A phenylalanine at the end of a helix, just before a loop containing glycine, tryptophan and proline, was the most distinctive residue of this site. It belonged to the target, a bacterial type II toxin-antitoxin system toxin of the RelE/ParE family.

Target sequence: MYLFWYTAFMSEILQTLDVRFFRTDTGREPVREWLLDLPREHKKAIGTEIKTVQFGWPIGMPVVRKLEKDLWEVRVDLGDTIARVLFTVLGNVMVLLHGFIKKSQKTPAPDLVTARRRKSELQRQLP

The binder was an 82-residue miniprotein that faced the target mainly with its first two helices.

Starting sequence: DLTLEEALQKLKEAFKEYAEELAEEKSPEELKKLAPALVKIRNEQIIKVQRLVAKSPDDTISSEELQEVIQEMLAKMKAVSQ

Predicted starting complex, target first:
Amino acid sequence: MYLFWYTAFMSEILQTLDVRFFRTDTGREPVREWLLDLPREHKKAIGTEIKTVQFGWPIGMPVVRKLEKDLWEVRVDLGDTIARVLFTVLGNVMVLLHGFIKKSQKTPAPDLVTARRRKSELQRQLP
Amino acid sequence: DLTLEEALQKLKEAFKEYAEELAEEKSPEELKKLAPALVKIRNEQIIKVQRLVAKSPDDTISSEELQEVIQEMLAKMKAVSQ
């Protein structure tokens, strides 16, 4: 009992996520492809913020906004605009679902639809 | 000098070590109450490391800078646990 509680406490405060890219049925990784097309400074800023979430999970605003059940958004300030990476967490794995750069404060409906679809595909693949 | 990942791993190790000491000294009820504050402190320091690395031209943090962030974290953890 005491050892179990100790283990639960340590797991809660020491969690470090394993980061993975969502992979489509054809083997493509859309977020990785999106990142590769970005300027080096943008890739760097996005990568460092994802690292922050990886080590600091669970974490909230201003770094992460929860959009709905099992769907969160990493918000990355790029200066004149904001990069957004939509993700889900399955156990200790942070799966990057969709990335985009837009100035609007609200997550656009098409980007939400894309992330939801990929989350559903991922959940159907679970044992 | 350390990369972001190396620095965050060292910060995590220091946090873990202190959290283990608390778990030996405090009741389960006390630890449950402390956990949110400890996580908040850890995350504040994670963000500080990330910002220091981002300011560096080589995307690194010195051992001295990292040690300062770690010592601040430990002091804050001690303050909330008393």

Each step changed the best binder so far, called the parent. All structures and outcomes here were predicted by computation, and none was checked in the laboratory.

## Step 1: L31S

The binder's Leu31, in helix 2, lay against the target's Trp5 and Phe9. With L31S, the design scored below the parent and was dropped. No reliable pose emerged, so one could only infer that this starting interface benefited from a nonpolar side chain beside those rings.

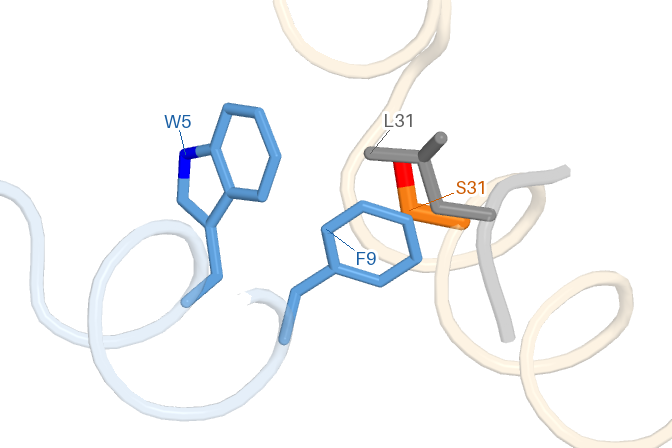
L31S beside target Trp5 and Phe9, with the old side chain gray, the new one orange and target residues blue. In every panel, a dashed line is a polar contact in that particular model; the text goes by what most predictions agree on, which may be fewer bonds.

## Step 2: R42S and I46A

In helix 2, R42S removed an arginine that hydrogen-bonded to the target backbone at Ile13 and Gly56, and I46A shortened an isoleucine resting on target Thr52 and Phe55. The pair scored far below the parent. The binder could not be placed with confidence, and lost hydrogen bonds, lost packing or both may have been responsible.

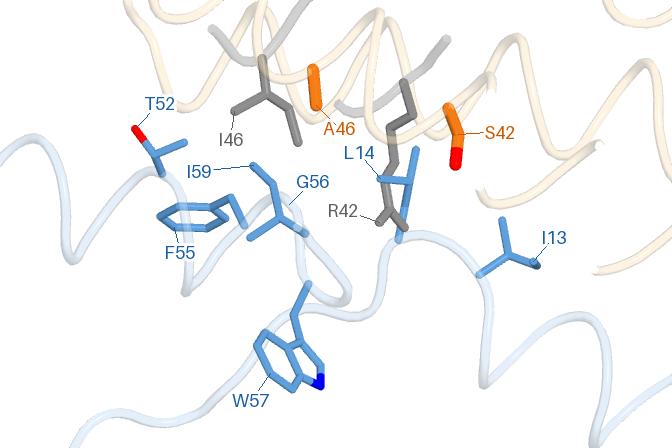
R42S and I46A among target residues including Ile13, Thr52, Phe55 and Gly56.

## Step 3: L8F and A54Q

L8F enlarged a helix 1 leucine that touched the target's Phe55, while A54Q replaced a helix 2 alanine that grazed its Lys44. This design scored above the parent and took its place. The new Phe8 spread across target Lys51, Thr52 and Phe55, and Gln54 reached target Thr48. Broader coverage of that helix probably helped, though this step did not separate the changes.

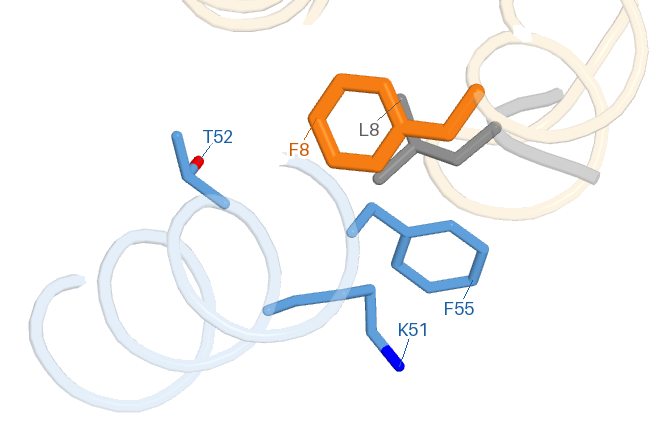
L8F with target Lys51, Thr52 and Phe55.

## Step 4: K12M and K16L

K12M and K16L made two helix 1 lysines nonpolar. Lys12 had hydrogen-bonded to the target's Thr16 and its backbone at Leu14, Gln15 and Phe55; Lys16 had leaned on target Leu14. The result scored below the parent. Leu16 kept its contact, but Met12 hardly reached the target, suggesting that the exposed backbone there preferred a hydrogen-bond donor.

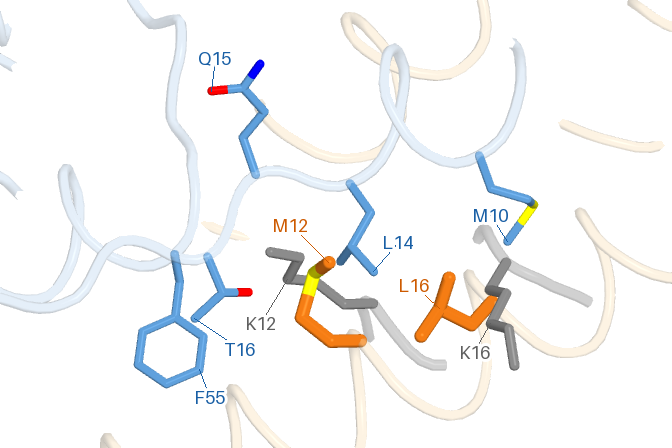
K12M and K16L near target Met10, Leu14, Gln15, Thr16 and Phe55.

## Step 5: L31M and I46F

L31M altered the leucine on the target's Trp5 and Phe9, and I46F enlarged an isoleucine that now only brushed its Thr52, Phe55 and Gly56. The design scored about level with the parent, which stayed. Met31 kept just Trp5, while Phe46 settled on Phe55 and Gly56. Both changes may have been tolerated, or their effects may have cancelled.

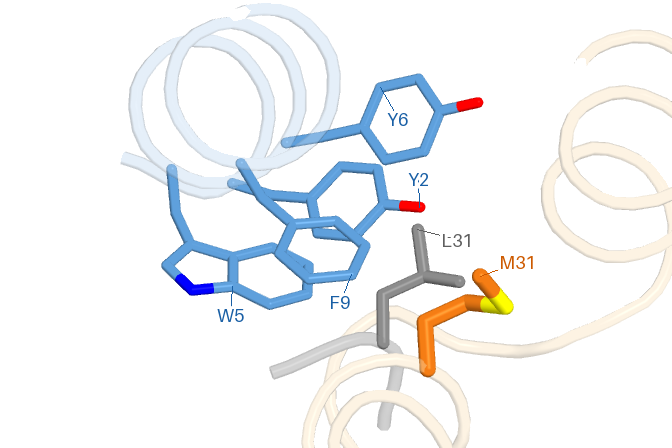
L31M beside target Tyr2, Trp5, Tyr6 and Phe9.

## Step 6: L4D and E20Y

In helix 1, L4D replaced a leucine lying on the target's Thr48 and Lys51, and E20Y a glutamate at the fringe of its Tyr6 and Met10. Together they scored below the parent. Asp4 formed a salt bridge with Lys51, and Tyr20 met Tyr6. A charge pair may have been poor compensation for the leucine's packing, although the tyrosine could also have cost something.

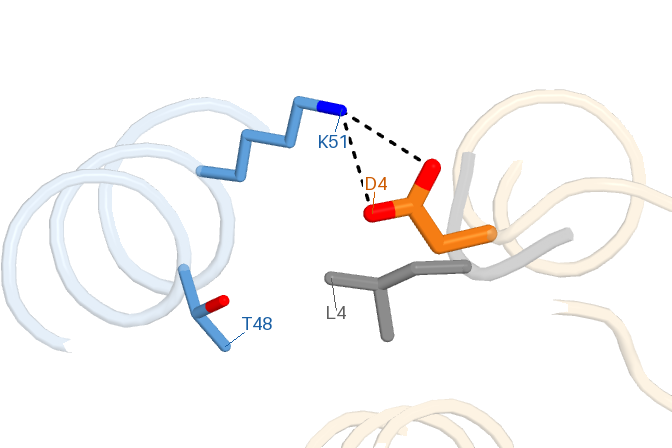
L4D with target Thr48 and Lys51.

## Step 7: N43I and I47W

N43I and I47W both faced the target's loop from helix 2. Asn43 had hydrogen-bonded to the loop backbone at Gly56 and Pro58, and Ile47 had touched its Ile59 and Val63. Scoring on a par with the parent, the pair was not kept. Ile43 contacted target Pro58 and Ile59, and Trp47 target Pro62 and Val63, so added nonpolar surface perhaps offset the missing bonds.

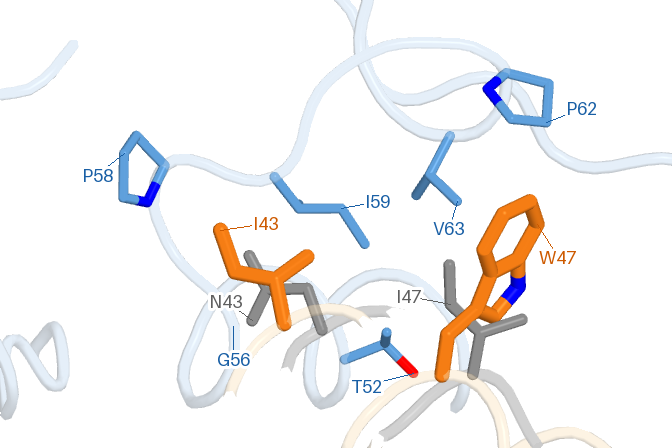
N43I and I47W facing target Gly56, Pro58, Ile59, Pro62 and Val63.

## Step 8: E20M and N43F

E20M exchanged the glutamate near the target's Tyr6 and Met10, and N43F the asparagine bonded to its loop. This variant scored below the parent. Met20 gained packing with both neighbors, whereas Phe43 touched only target Ile59. Losing the loop hydrogen bonds without enough packing in return was one plausible cause, but neither change was tried alone.

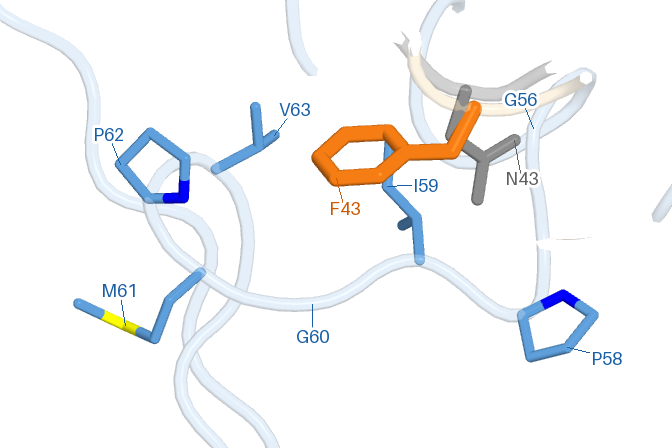
N43F along the target loop, including Gly56, Pro58 and Ile59.

## Step 9: L4A and I47M

L4A trimmed the leucine on the target's Thr48 and Lys51, and I47M replaced the isoleucine on its Ile59 and Val63. The combination scored below the parent. Met47 retained both partners, but Ala4 only skimmed Thr48. Taken with step 6, this hinted that binder position 4 needed nonpolar bulk.

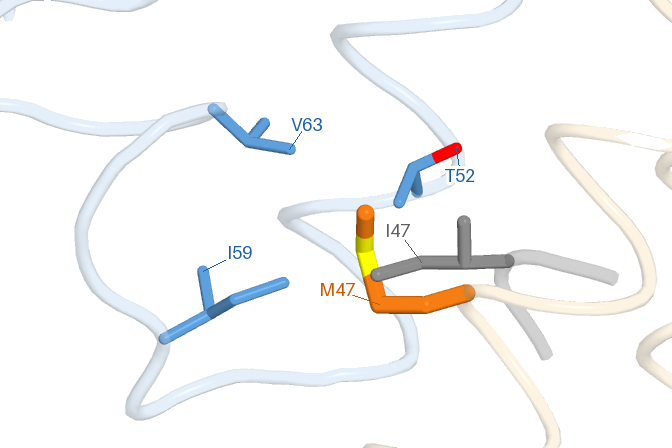
I47M near target Thr52, Ile59 and Val63.

## Step 10: K12H

K12H replaced the lysine that bonded to the target's Thr16 and nearby backbone and lay against its Phe55. It scored above the parent and was carried forward. His12 kept a hydrogen bond to the backbone of target Leu14 while fitting against Leu14, Thr16 and Phe55. Its ring probably suited this spot by combining a polar group with a flat packing surface.

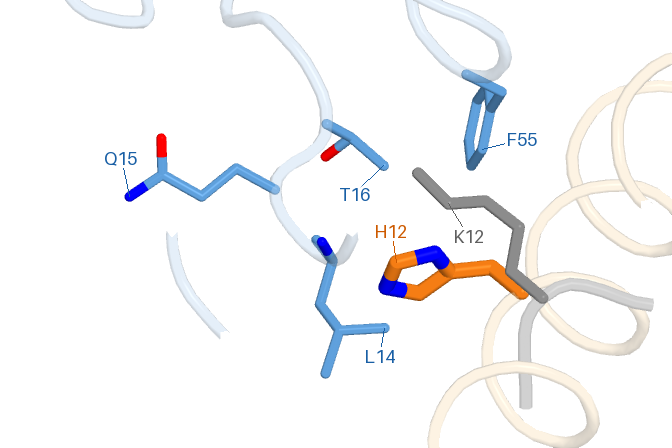
K12H among target Leu14, Gln15, Thr16 and Phe55.

## Step 11: F8S

F8S took away the binder ring that spanned the target's Lys51, Thr52 and Phe55. The design scored far below the parent, and the prediction settled on no trustworthy arrangement. A small polar serine presumably left that patch uncovered.

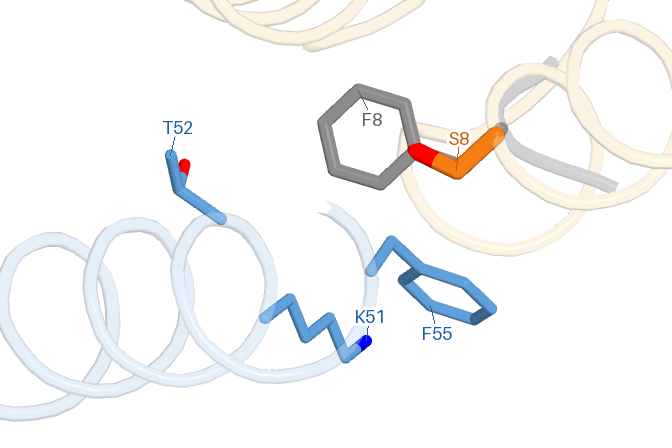
F8S opposite target Lys51, Thr52 and Phe55.

## Step 12: F8L

F8L returned the same phenylalanine to the original leucine, with the binder's Gln54 still present. The reversal scored far below the parent. Leu8 reached target Lys51 and Phe55 but missed Thr52, so nonpolar character alone was apparently insufficient. This supported the ring as a real contributor in step 3.

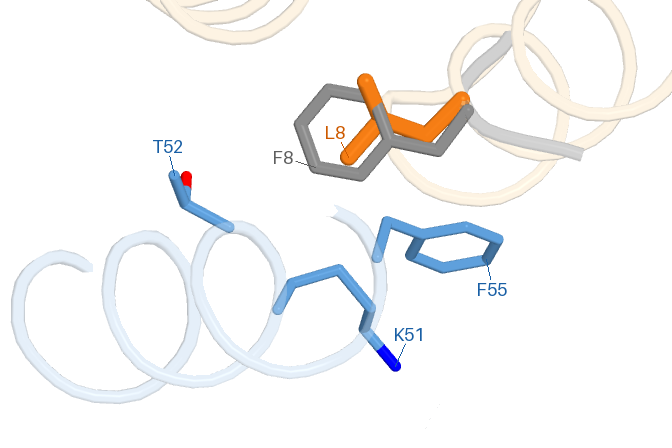
F8L against target Lys51, Thr52 and Phe55.

## Step 13: I46V

I46V removed a single carbon from the binder's Ile46, which in this parent rested on the target's Phe55. That scored far below the parent. Val46 touched target Thr52 and Gly56 instead, and the binder's His12 lost both its Phe55 contact and its bond to target Leu14. Valine may have been too short to sustain the packing around Phe55.

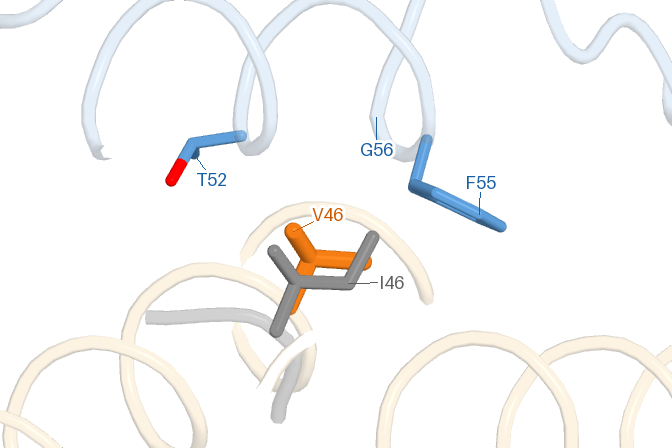
I46V with target Thr52, Phe55 and Gly56.

## Step 14: F15L

In helix 1, F15L shrank a phenylalanine that sat on the target's Ile13 and Leu14. The variant scored above the parent and succeeded it. Leu15 had the same partners, so its own contacts did not explain the gain. The binder's His12 shifted its hydrogen bonding to target Thr16 and the Phe55 backbone, perhaps because the helix could seat differently.

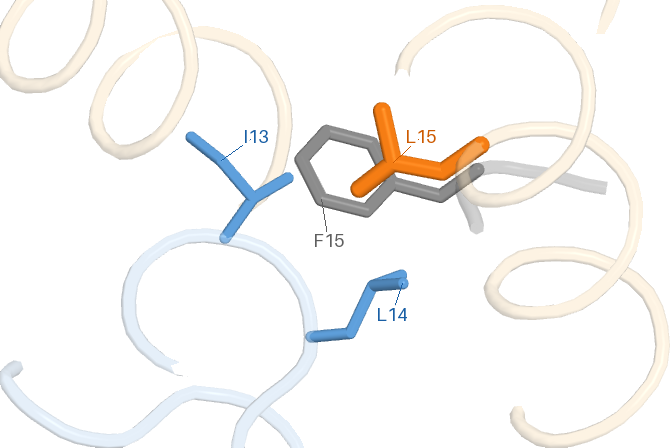
F15L beside target Ile13 and Leu14.

## Step 15: A19G and Q50A

A19G removed a helix 1 methyl group from against the target's Met10. Q50A shortened a helix 2 glutamine that touched target Thr48 and hydrogen-bonded to Glu49 and Thr52. The pair scored above the parent, and both changes were kept. Neither new residue made much contact, but the binder's Arg51 gained a salt bridge to Glu49, and its Ile46 and Ile47 reached target Thr52 and Val63, respectively. Less bulk may have let these neighbors approach.

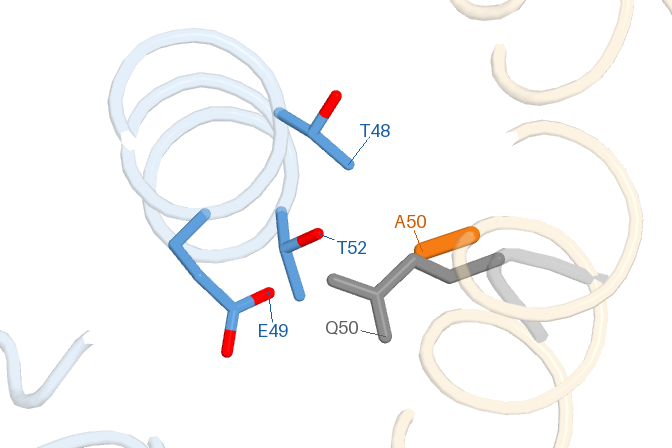
Q50A near target Thr48, Glu49 and Thr52.

## Step 16: F8Y and L15R

F8Y added a hydroxyl to the ring on the target's Lys51, Thr52 and Phe55, and L15R put a charge where leucine met its Ile13 and Leu14. This design scored far below the parent. Tyr8 hydrogen-bonded to Thr52 and Arg15 to the Ile13 backbone, each at the expense of packing. Burying polar groups was a likely cost, from either change or both.

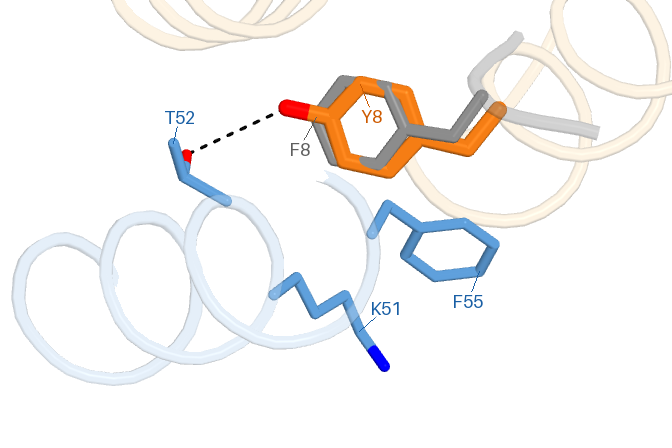
F8Y facing target Lys51, Thr52 and Phe55.

## Step 17: G19A

G19A restored alanine where the binder's glycine had scarcely met the target's Phe9, Met10 and Ile13. It scored much the same as the parent, so glycine stayed. Ala19 regained the Met10 contact to no evident benefit, which pointed to Q50A as the likelier source of the gain in step 15.

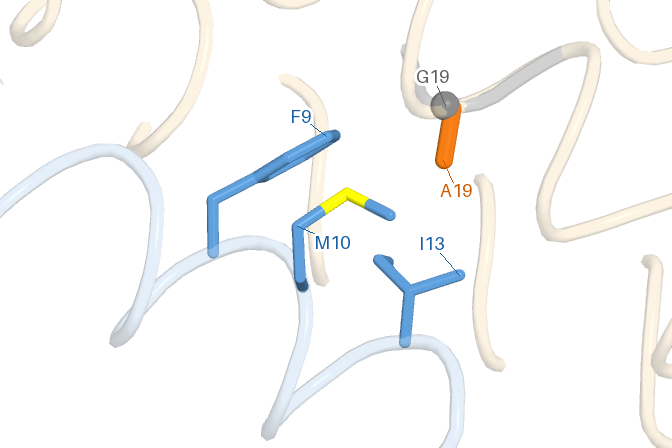
G19A with target Phe9, Met10 and Ile13.

## Step 18: A23V and A37K

A23V enlarged a helix 1 alanine on the target's Tyr6, and A37K replaced a helix 2 alanine with no lasting target contact. The pair scored roughly even with the parent and was set aside. Val23 added target Phe9, and Lys37 remained unengaged, suggesting that both positions had some latitude.

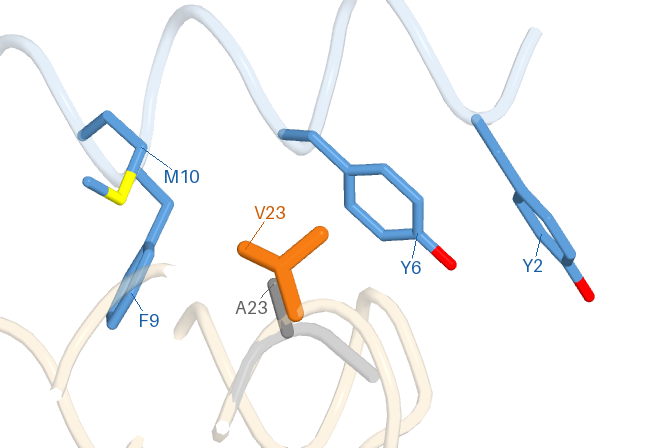
A23V among target Tyr2, Tyr6, Phe9 and Met10.

## Step 19: H12R and L31S

H12R replaced the histidine that lay on the target's Leu14 and Phe55 and bonded to the latter's backbone; L31S replaced the leucine on its Phe9. The design scored about equal to the parent and was not adopted. Arg12 bonded to the Leu14 backbone and touched target Leu14 and Thr16, while Ser31 contacted target Trp5 and Phe9. L31S alone had hurt in step 1, so either arginine compensated or the interface now relied less on that leucine.

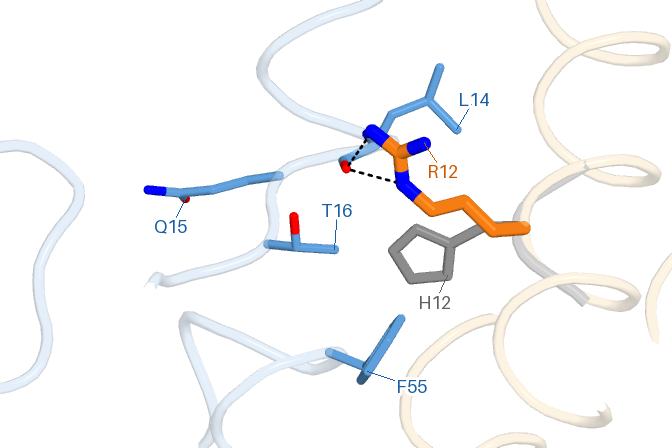
H12R beside target Leu14, Gln15, Thr16 and Phe55.

## The final design and the target's preferences

The best design came from step 15. It carried L8F, K12H, F15L, A19G, Q50A and A54Q, scored far above the start, and had a confidently predicted interface.

Final sequence: DLTLEEAFQKLHEALKEYGEELAEEKSPEELKKLAPALVKIRNEQIIKVARLVQKSPDDTISSEELQEVIQEMLAKMKAVSQ

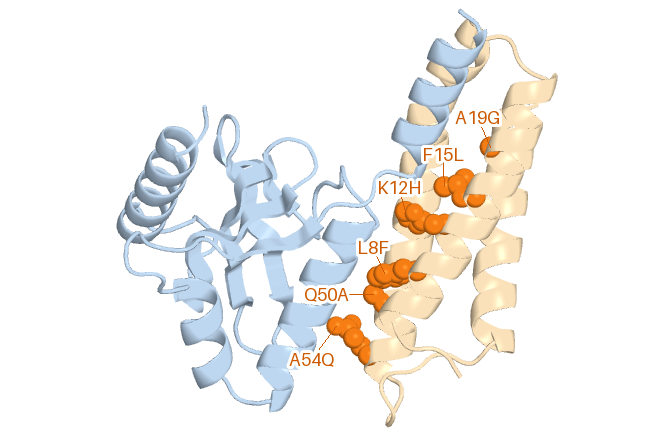
The final complex, with the target pale blue, the binder pale orange and side chains that differ from the start as orange spheres.

Above all, the predictions favored close packing around the target's Phe55. That meant phenylalanine at binder position 8, where leucine and serine fell far short, and at least isoleucine's reach at position 46. Binder position 12 did best with a side chain that could both pack and hydrogen-bond to backbone: histidine, or possibly arginine.

On either side, the predictions favored binder leucines at position 15, against target Ile13 and Leu14, and at position 4, against target Thr48 and Lys51. They also leaned toward a small residue at binder position 50, and toward keeping the binder's Arg42 and Asn43 as backbone partners, though nonpolar packing might substitute for Asn43. The evidence for positions 4, 42, 43 and 50 came from paired changes and was less certain. Binder positions 19, 23 and 37 looked permissive, and the need for Leu31 seemed to depend on context.

The changes to avoid, by these predictions, were shrinking the side chains around the target's Phe55 and trading snug nonpolar contact at binder positions 4, 8 or 15 for a hydrogen bond or salt bridge.